Engineering an antibody Fv against a DUF1330 domain-containing protein

The target was a DUF1330 domain-containing protein from Alphaproteobacteria, with this sequence: MPKGYIIGHLNIQNMEAFRVGYASKVGDLVSEVGGKFLVRGGNVAYREGDKADLDVVAEFPDIGTAEAFLASDSYKAIEPARKENTTGLFKLVEGV

The starting design was an antibody Fv: VH: EVQLVESGGGLIQPGGSLRLSCVVSGFTISGNIMSWIRQAPGKGLEWVSVIYPSGSTYYADSVKGRFTISRDSSQNTLYLQMNSLRAEDTAVYYCARRLDGTAAWGQGTLVTVSS VL: DIQMTQSPSPLSASVGDRVTITCQASQDIFIILNWYQQKPGKAPKLLIHDASKLQAGVPSRFSGSGSGTDFTFTISSLQPEDIATYYCQQYFSDPKTFGGGTKVEIK

Predicted starting complex, target first:
Amino acid sequence: MPKGYIIGHLNIQNMEAFRVGYASKVGDLVSEVGGKFLVRGGNVAYREGDKADLDVVAEFPDIGTAEAFLASDSYKAIEPARKENTTGLFKLVEGV
Amino acid sequence: EVQLVESGGGLIQPGGSLRLSCVVSGFTISGNIMSWIRQAPGKGLEWVSVIYPSGSTYYADSVKGRFTISRDSSQNTLYLQMNSLRAEDTAVYYCARRLDGTAAWGQGTLVTVSS
Amino acid sequence: DIQMTQSPSPLSASVGDRVTITCQASQDIFIILNWYQQKPGKAPKLLIHDASKLQAGVPSRFSGSGSGTDFTFTISSLQPEDIATYYCQQYFSDPKTFGGGTKVEIK
Repeated sequence: MPKGYIIGHLNIQNMEAFRVGYASKVGDLVSEVGGKFLVRGGNVAYREGDKADLDVVAEFPDIGTAEAFLASDSYKAIEPARKENTTGLFKLVEGV
Repeated sequence: EVQLVESGGGLIQPGGSLRLSCVVSGFTISGNIMSWIRQAPGKGLEWVSVIYPSGSTYYADSVKGRFTISRDSSQNTLYLQMNSLRAEDTAVYYCARRLDGTAAWGQGTLVTVSS
Repeated sequence: DIQMTQSPSPLSASVGDRVTITCQASQDIFIILNWYQQKPGKAPKLLIHDASKLQAGVPSRFSGSGSGTDFTFTISSLQPEDIATYYCQQYFSDPKTFGGGTKVEIK
């Protein structure tokens, strides 16, 4: 089965609200459903185009699991802290 | 008041089995991430296993296949079933809630694996 | 797995000294790091979460800083009751690994 990927390139407007409300909590939620972060704020070694404050890649067993994760009550509880305090790209993409 | 109390430790021979219990109060075990952590005498802390509210479990490579984490929500109790015990499993075993900024720990229970 | 490397270990200092302990993660963990104090025969006590946030009731002489891979724990003026082993612990991903510990002794 192709994996599911959440890919984010975020600019953070309120770092404290984002850290407390989202960043500190999302790791456990991803782990709970069998996902893992492959990239989470790593150093950018090369860049073309627009800069982002935070780059993330979270891998899930399949795209259905990732869809269910984003729709879950647990994720929805922390989602406002991401949406209200960041801008940028946030997408769910199926792997090869 | 949050409280975690481990029990079930003792002296066991290599190859033996033992089940640890952790009775919690002040919170609902099923709604929390629960972990076992161990500390060999004179050594540092080692993460052993976790169970999530969903029932998903993860294990350290050193115990995978031999240890099983579980819970009983009606008794508000966390368990660690330890099989095929080895000398290197000798440690004080702690149960802990969450291991984030809301972490709470029990007092620990000693498991000694010796012939 | 994320390896957490603490230094120094051990550490001797006098009452009143500034004590600094460092913790290095093998990959970027943002600020998702705890500091614990453990006295002999006792369970670890959480002092600091999210790298820099003091737990309620923790004396202000304790502080933490850092993000990414490099973190620092500081006791601004060492007191006799601060003799303990200190651990960093990441909760970025499972397994939620600990540093090797730093035993602080009075000299």

Residues are numbered sequentially along each chain, and binder residues are marked VH or VL. All structures and outcomes described here were computed from a model, and none has been verified by measurement.

The site was largely helical. VH Ile33 and the CDR-H2 residues VH Tyr52, Ser54, Ser56 and Tyr58 covered a polar patch formed by target Asp28, Ser31 and Glu32. VL Lys96 made a salt bridge to target Asp28, although the like charge of VH Asp100 also lay nearby. CDR-L1 rested against target Arg19, Ala23, Ser24 and Gly41, while VL Lys53 paired with target Glu16 and VL Phe92 met target Arg40.

Variant 1. Changing VH Tyr52 to His and VH Tyr58 to His, both in CDR-H2, lowered predicted affinity relative to the starting design. VH Tyr52 had covered target Asp28, Ser31 and Glu32, and VH Tyr58 had hydrogen-bonded to the backbone of target Ser31. The variant could not be placed reliably, so poorer coverage by the smaller rings is only a possible explanation. The starting design remained the current lead.

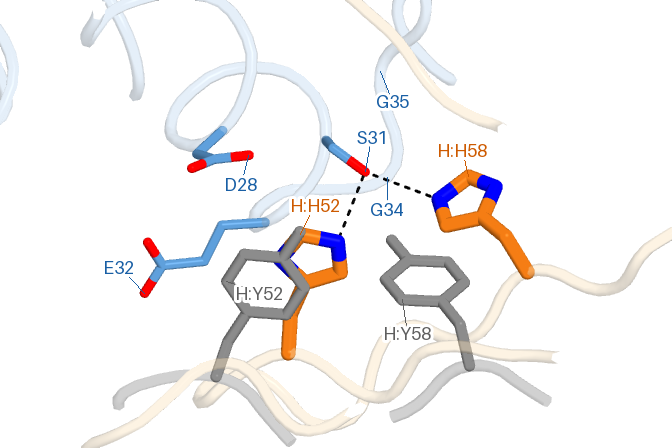
VH Tyr52 to His and VH Tyr58 to His near target Asp28, Ser31 and Glu32, with old side chains gray, new ones orange and target residues blue. In every panel, a dashed line is a polar contact in that particular model; the description keeps to bonds found in a majority of the models.

Variant 2. VH Ser56 to Asn, with VL Asp28 to Leu in CDR-L1, came out ahead in the prediction. VH Asn56 preserved a hydrogen bond to the backbone of target Glu32, and VL Leu28 still lay against target Gly41, where a nonpolar side chain may be easier to bury than a carboxylate. Elsewhere, VL Ile32 gained contact with target Ala23, and VL Asp94 hydrogen-bonded to target Ser31. Both substitutions were carried forward.

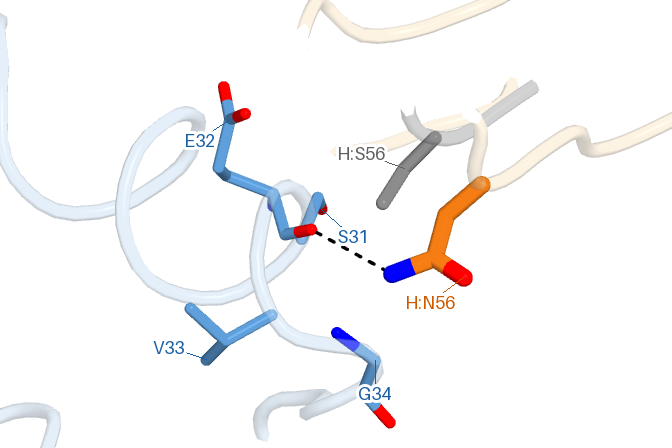
VH Ser56 to Asn beside target Ser31, Glu32, Val33 and Gly34.

Variant 3. The calculation strongly disfavored VH Ser54 to Gly combined with VL Tyr91 to Trp in CDR-L3. Glycine retained its main-chain hydrogen bond to target Glu32 but lost the serine's packing and its bond to that residue's backbone. Either ring at VL position 91 only grazed target Ser24. A less firmly anchored CDR-H2 may have contributed, as may the added bulk of tryptophan.

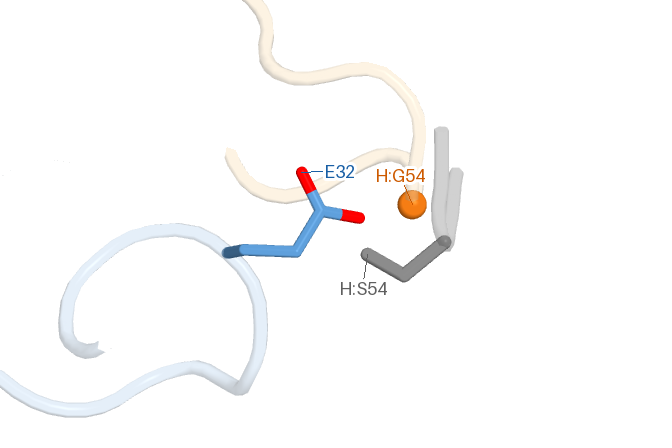
VH Ser54 to Gly beside target Glu32.

Variant 4. With VH Pro53 to Arg and VH Tyr58 to Asp, predicted affinity was much lower. The proline had rested against target Glu32 and the tyrosine against target Ser31. No dependable model of the new complex emerged, but removing proline could have loosened CDR-H2, and aspartate would have added negative charge near an acidic patch.

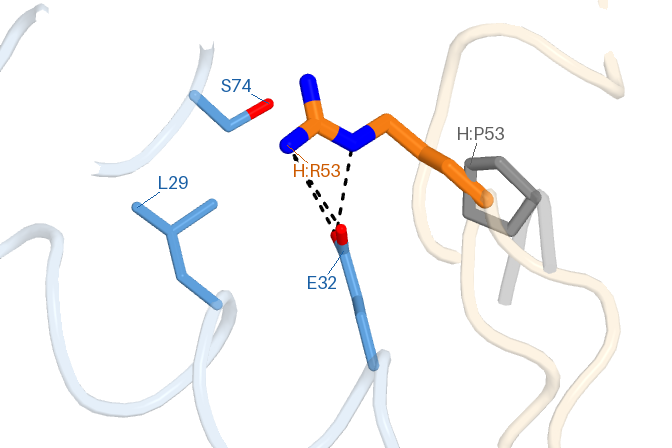
VH Pro53 to Arg with target Leu29, Glu32 and Ser74.

Variant 5. VH Tyr52 to Gln and VL Phe30 to Trp together fell far behind in the prediction. In the current lead, VH Tyr52 hydrogen-bonded to target Asp28, and VL Phe30 in CDR-L1 nestled among target Phe18, Arg19, Ala23 and Leu54. The variant's placement was uncertain; losing one ring or enlarging the other could have spoiled the fit.

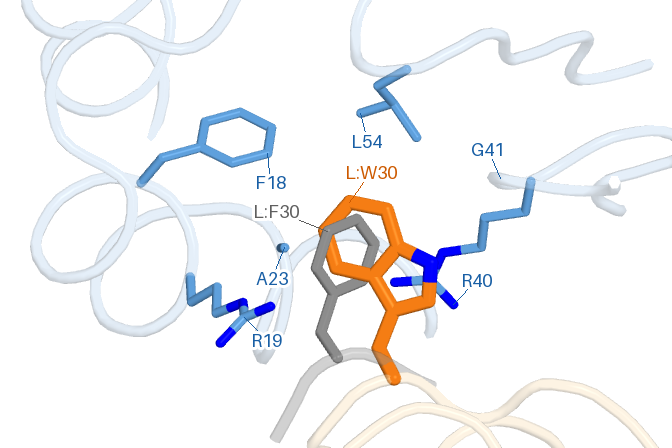
VL Phe30 to Trp with target Phe18, Arg19, Ala23 and Leu54.

Variant 6. VH Ile33 to Thr in CDR-H1, paired with VL Ile32 to Leu in CDR-L1, was heavily disfavored by the calculation. VH Ile33 had contacted target Asp28, and VL Ile32 had contacted target Ala23 and Ser24. Threonine is smaller and more polar, and leucine branches differently, but without a trustworthy structure the cause remained open.

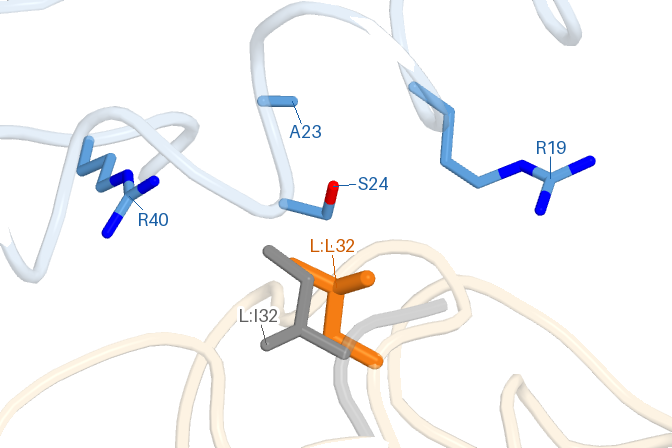
VL Ile32 to Leu with target Arg19, Ala23, Ser24 and Arg40.

Variant 7. Changing VH Asn56 to Arg and VL Ile31 to Gly gave much higher predicted affinity. The arginine kept the hydrogen bond to the backbone of target Glu32 and added packing along target Glu32, Val33 and Gly34. In CDR-L1, glycine replaced side-chain contact with target Arg19 by a main-chain hydrogen bond, perhaps because it allowed a closer approach. VL Asp50 also gained a salt bridge to target Arg19. These gains apparently outweighed new like-charge pairings (VL Asp50 near target Glu16, VL Lys53 near target Arg19) and lost contact between VL Phe30 and target Ala23. This variant became the current lead.

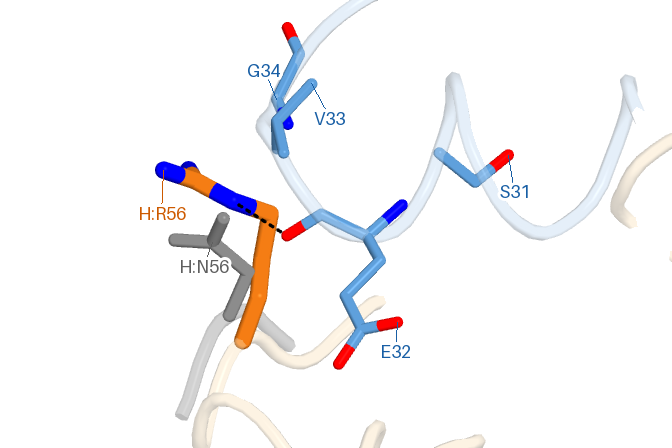
VH Asn56 to Arg beside target Ser31, Glu32, Val33 and Gly34.

Variant 8. VL Lys53 to Tyr in CDR-L2 and VL Asp94 to Asn in CDR-L3 left predicted affinity about the same. Each removed a like-charge pairing, and VL Asn94 hydrogen-bonded to target Asp28 as well as Ser31. However, the salt bridge to target Glu16 became a hydrogen bond, and VL Asp50 lost its bridge to target Arg19. Gains and losses may have cancelled, and neither substitution was kept.

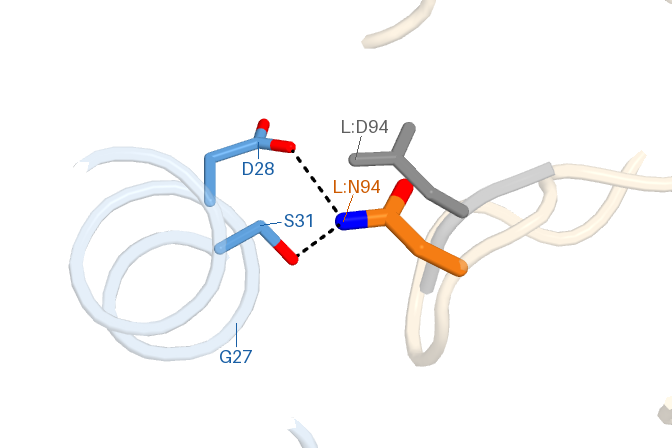
VL Asp94 to Asn with target Gly27, Asp28 and Ser31.

Variant 9. The pair VH Tyr52 to Trp and VH Ser54 to Leu came out far behind in the prediction. Tryptophan lost the tyrosine's hold on target Asp28, and leucine only brushed target Glu32, without the serine's hydrogen bonds. VH Arg56 and VH Tyr58 also lost their bonds to the target backbone, suggesting that the added bulk disturbed the whole loop.

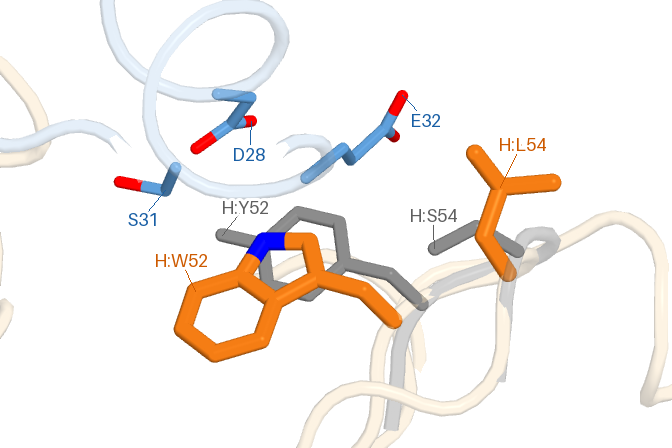
VH Tyr52 to Trp and VH Ser54 to Leu with target Asp28, Ser31 and Glu32.

Variant 10. The calculation disfavored VH Tyr58 to Asn together with VL Lys96 to Thr in CDR-L3. Neither shorter side chain engaged the target consistently, so the tyrosine's contact with target Ser31 and the lysine's salt bridge to target Asp28 disappeared. VH Arg98 formed a replacement bridge to that aspartate, which apparently did not make up the loss.

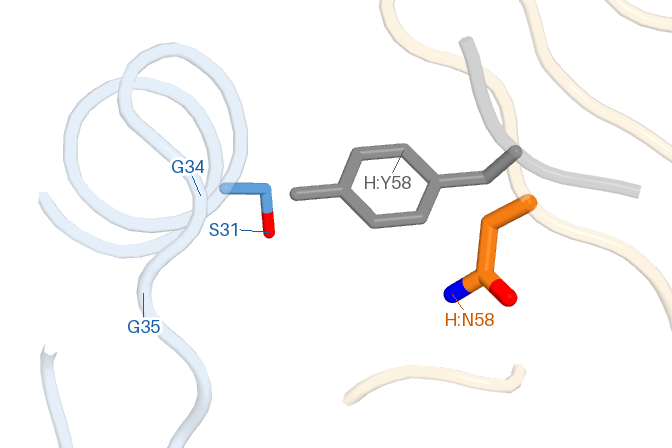
VH Tyr58 to Asn with target Ser31, Gly34 and Gly35.

Variant 11. When VH Tyr58 to Asn was instead paired with VL Tyr91 to Gln, predicted affinity was far lower than for the current lead. Neither new residue kept a stable contact, and VL Asp50 lost its bridge to target Arg19. VL Tyr91 had only skimmed target Ser24, so the larger drop than in variant 10 hints that its ring supported the binder's own loops.

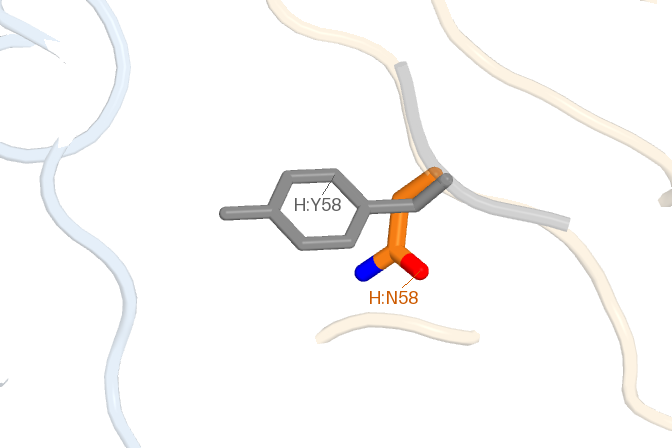
VH Tyr58 to Asn, with the old binder laid onto the new pose and no target residue close enough to be drawn.

Variant 12. VH Ile33 to Pro with VH Tyr52 to Asn was strongly disfavored by the calculation. Both positions lost contact with target Asp28, and the asparagine scarcely reached target Ser31 and Glu32. VL Phe30 and VL Asp50 lost interactions with target Arg19 as well, so poorer packing under VH may have shifted the whole Fv.

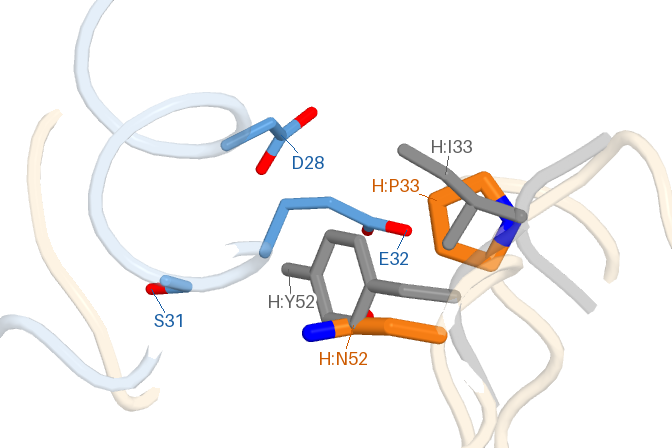
VH Tyr52 to Asn and VH Ile33 to Pro with target Asp28, Ser31 and Glu32.

Variant 13. VH Arg56 to Tyr and VL Leu28 to Met came out roughly level in the prediction. Tyrosine lost the hydrogen bond to target Glu32 but still covered target Val33 and Gly34, suggesting that this packing mattered more than positive charge. Methionine made only glancing contact with target Arg40 and Gly41, and VL Lys53 lost its bridge to target Glu16. The current lead was retained.

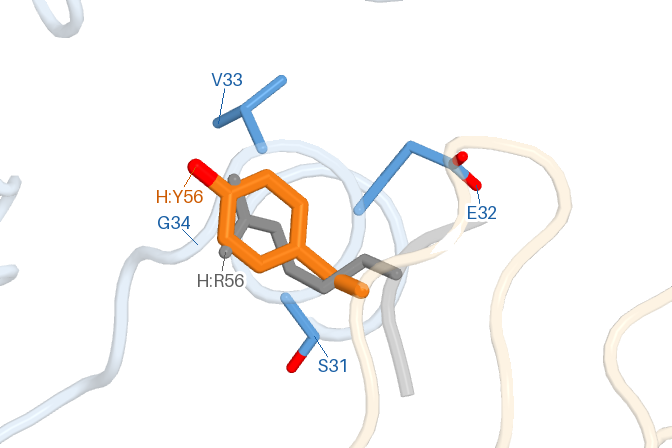
VH Arg56 to Tyr beside target Ser31, Glu32, Val33 and Gly34.

Variant 14. After VH Tyr52 to His and VH Ser54 to Trp, predicted affinity was much lower. Histidine still touched target Asp28 and Glu32 but lost the hydrogen bond to the former and contact with target Ser31. Tryptophan stayed against target Glu32 without the serine's bond to its backbone. Packing alone seemed unable to replace the well-placed hydroxyl groups.

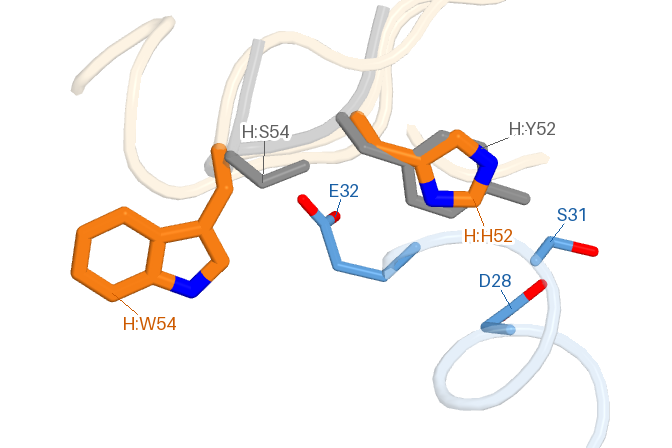
VH Tyr52 to His and VH Ser54 to Trp with target Asp28, Ser31 and Glu32.

Variant 15. VH Arg56 to Gly plus VL Gly31 to Ala came out behind in the prediction. VH Gly56 gave up the contacts with target Glu32, Val33 and Gly34. VL Ala31 leaned against target Arg19 but no longer hydrogen-bonded to it. Both local gains of variant 7 were thus undone, and either loss could explain the decline.

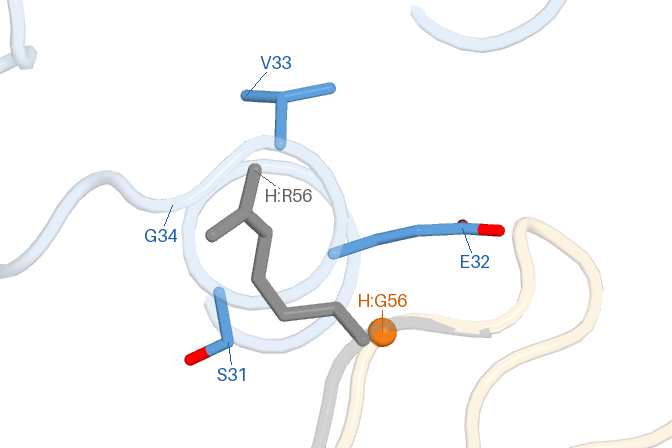
VH Arg56 to Gly beside target Ser31, Glu32, Val33 and Gly34.

Variant 16. VH Ser54 to Val with VH Tyr58 to Arg was disfavored by the calculation. Valine, lacking a hydroxyl, lost the bond to the backbone of target Glu32 while keeping the serine's other contacts. Arginine hydrogen-bonded to target Ser31 but did not reproduce the ring's packing, which may also have been costly.

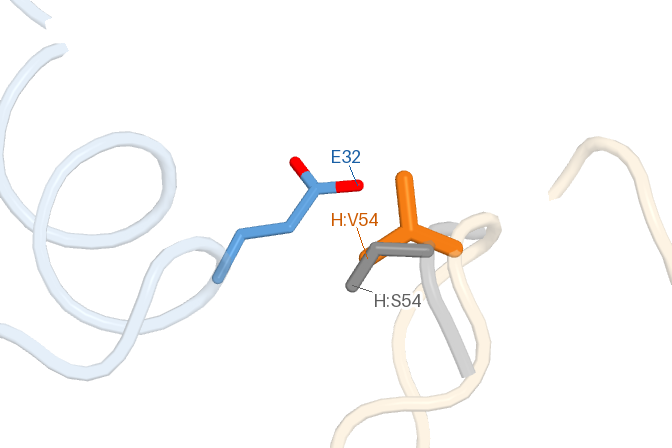
VH Ser54 to Val beside target Glu32.

The best design overall was variant 7, which differed from the start by VH Ser56 to Arg, VL Asp28 to Leu and VL Ile31 to Gly. Its predicted affinity was far higher than that of the start, and its interface was modelled with moderate confidence.

Its sequence was: VH: EVQLVESGGGLIQPGGSLRLSCVVSGFTISGNIMSWIRQAPGKGLEWVSVIYPSGRTYYADSVKGRFTISRDSSQNTLYLQMNSLRAEDTAVYYCARRLDGTAAWGQGTLVTVSS VL: DIQMTQSPSPLSASVGDRVTITCQASQLIFGILNWYQQKPGKAPKLLIHDASKLQAGVPSRFSGSGSGTDFTFTISSLQPEDIATYYCQQYFSDPKTFGGGTKVEIK

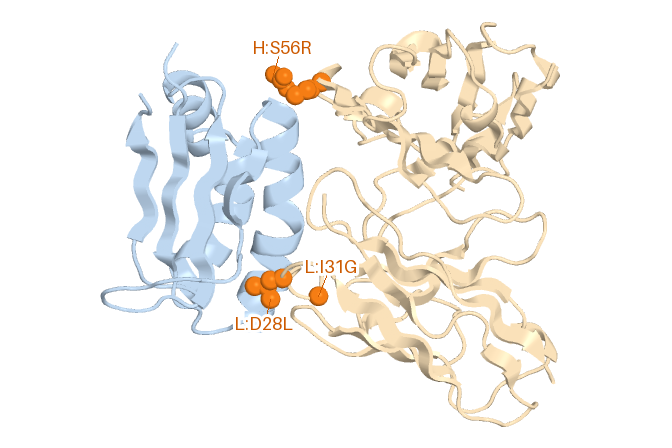
The final complex, with the target pale blue, the binder pale orange and side chains that differ from the start shown as orange spheres.

Against this target, the predictions favor a CDR-H2 that combines packing with hydrogen bonds along target Asp28, Ser31 and Glu32. That means tyrosines at VH positions 52 and 58, serine at VH 54, and a large side chain such as arginine or tyrosine at VH 56 to cover target Val33 and Gly34. In VL, they favor leucine at position 28 against target Gly41 and glycine at position 31, whose backbone can bond to target Arg19. They also support retaining VH Ile33 and Pro53, VL Phe30, Ile32 and Tyr91, and the charge of VL Lys96 opposite target Asp28. The changes to avoid most are replacements of VH Tyr52, Ser54 or Tyr58, since every variant carrying one came out behind. Because substitutions were always made in pairs, each single-position preference remains an inference.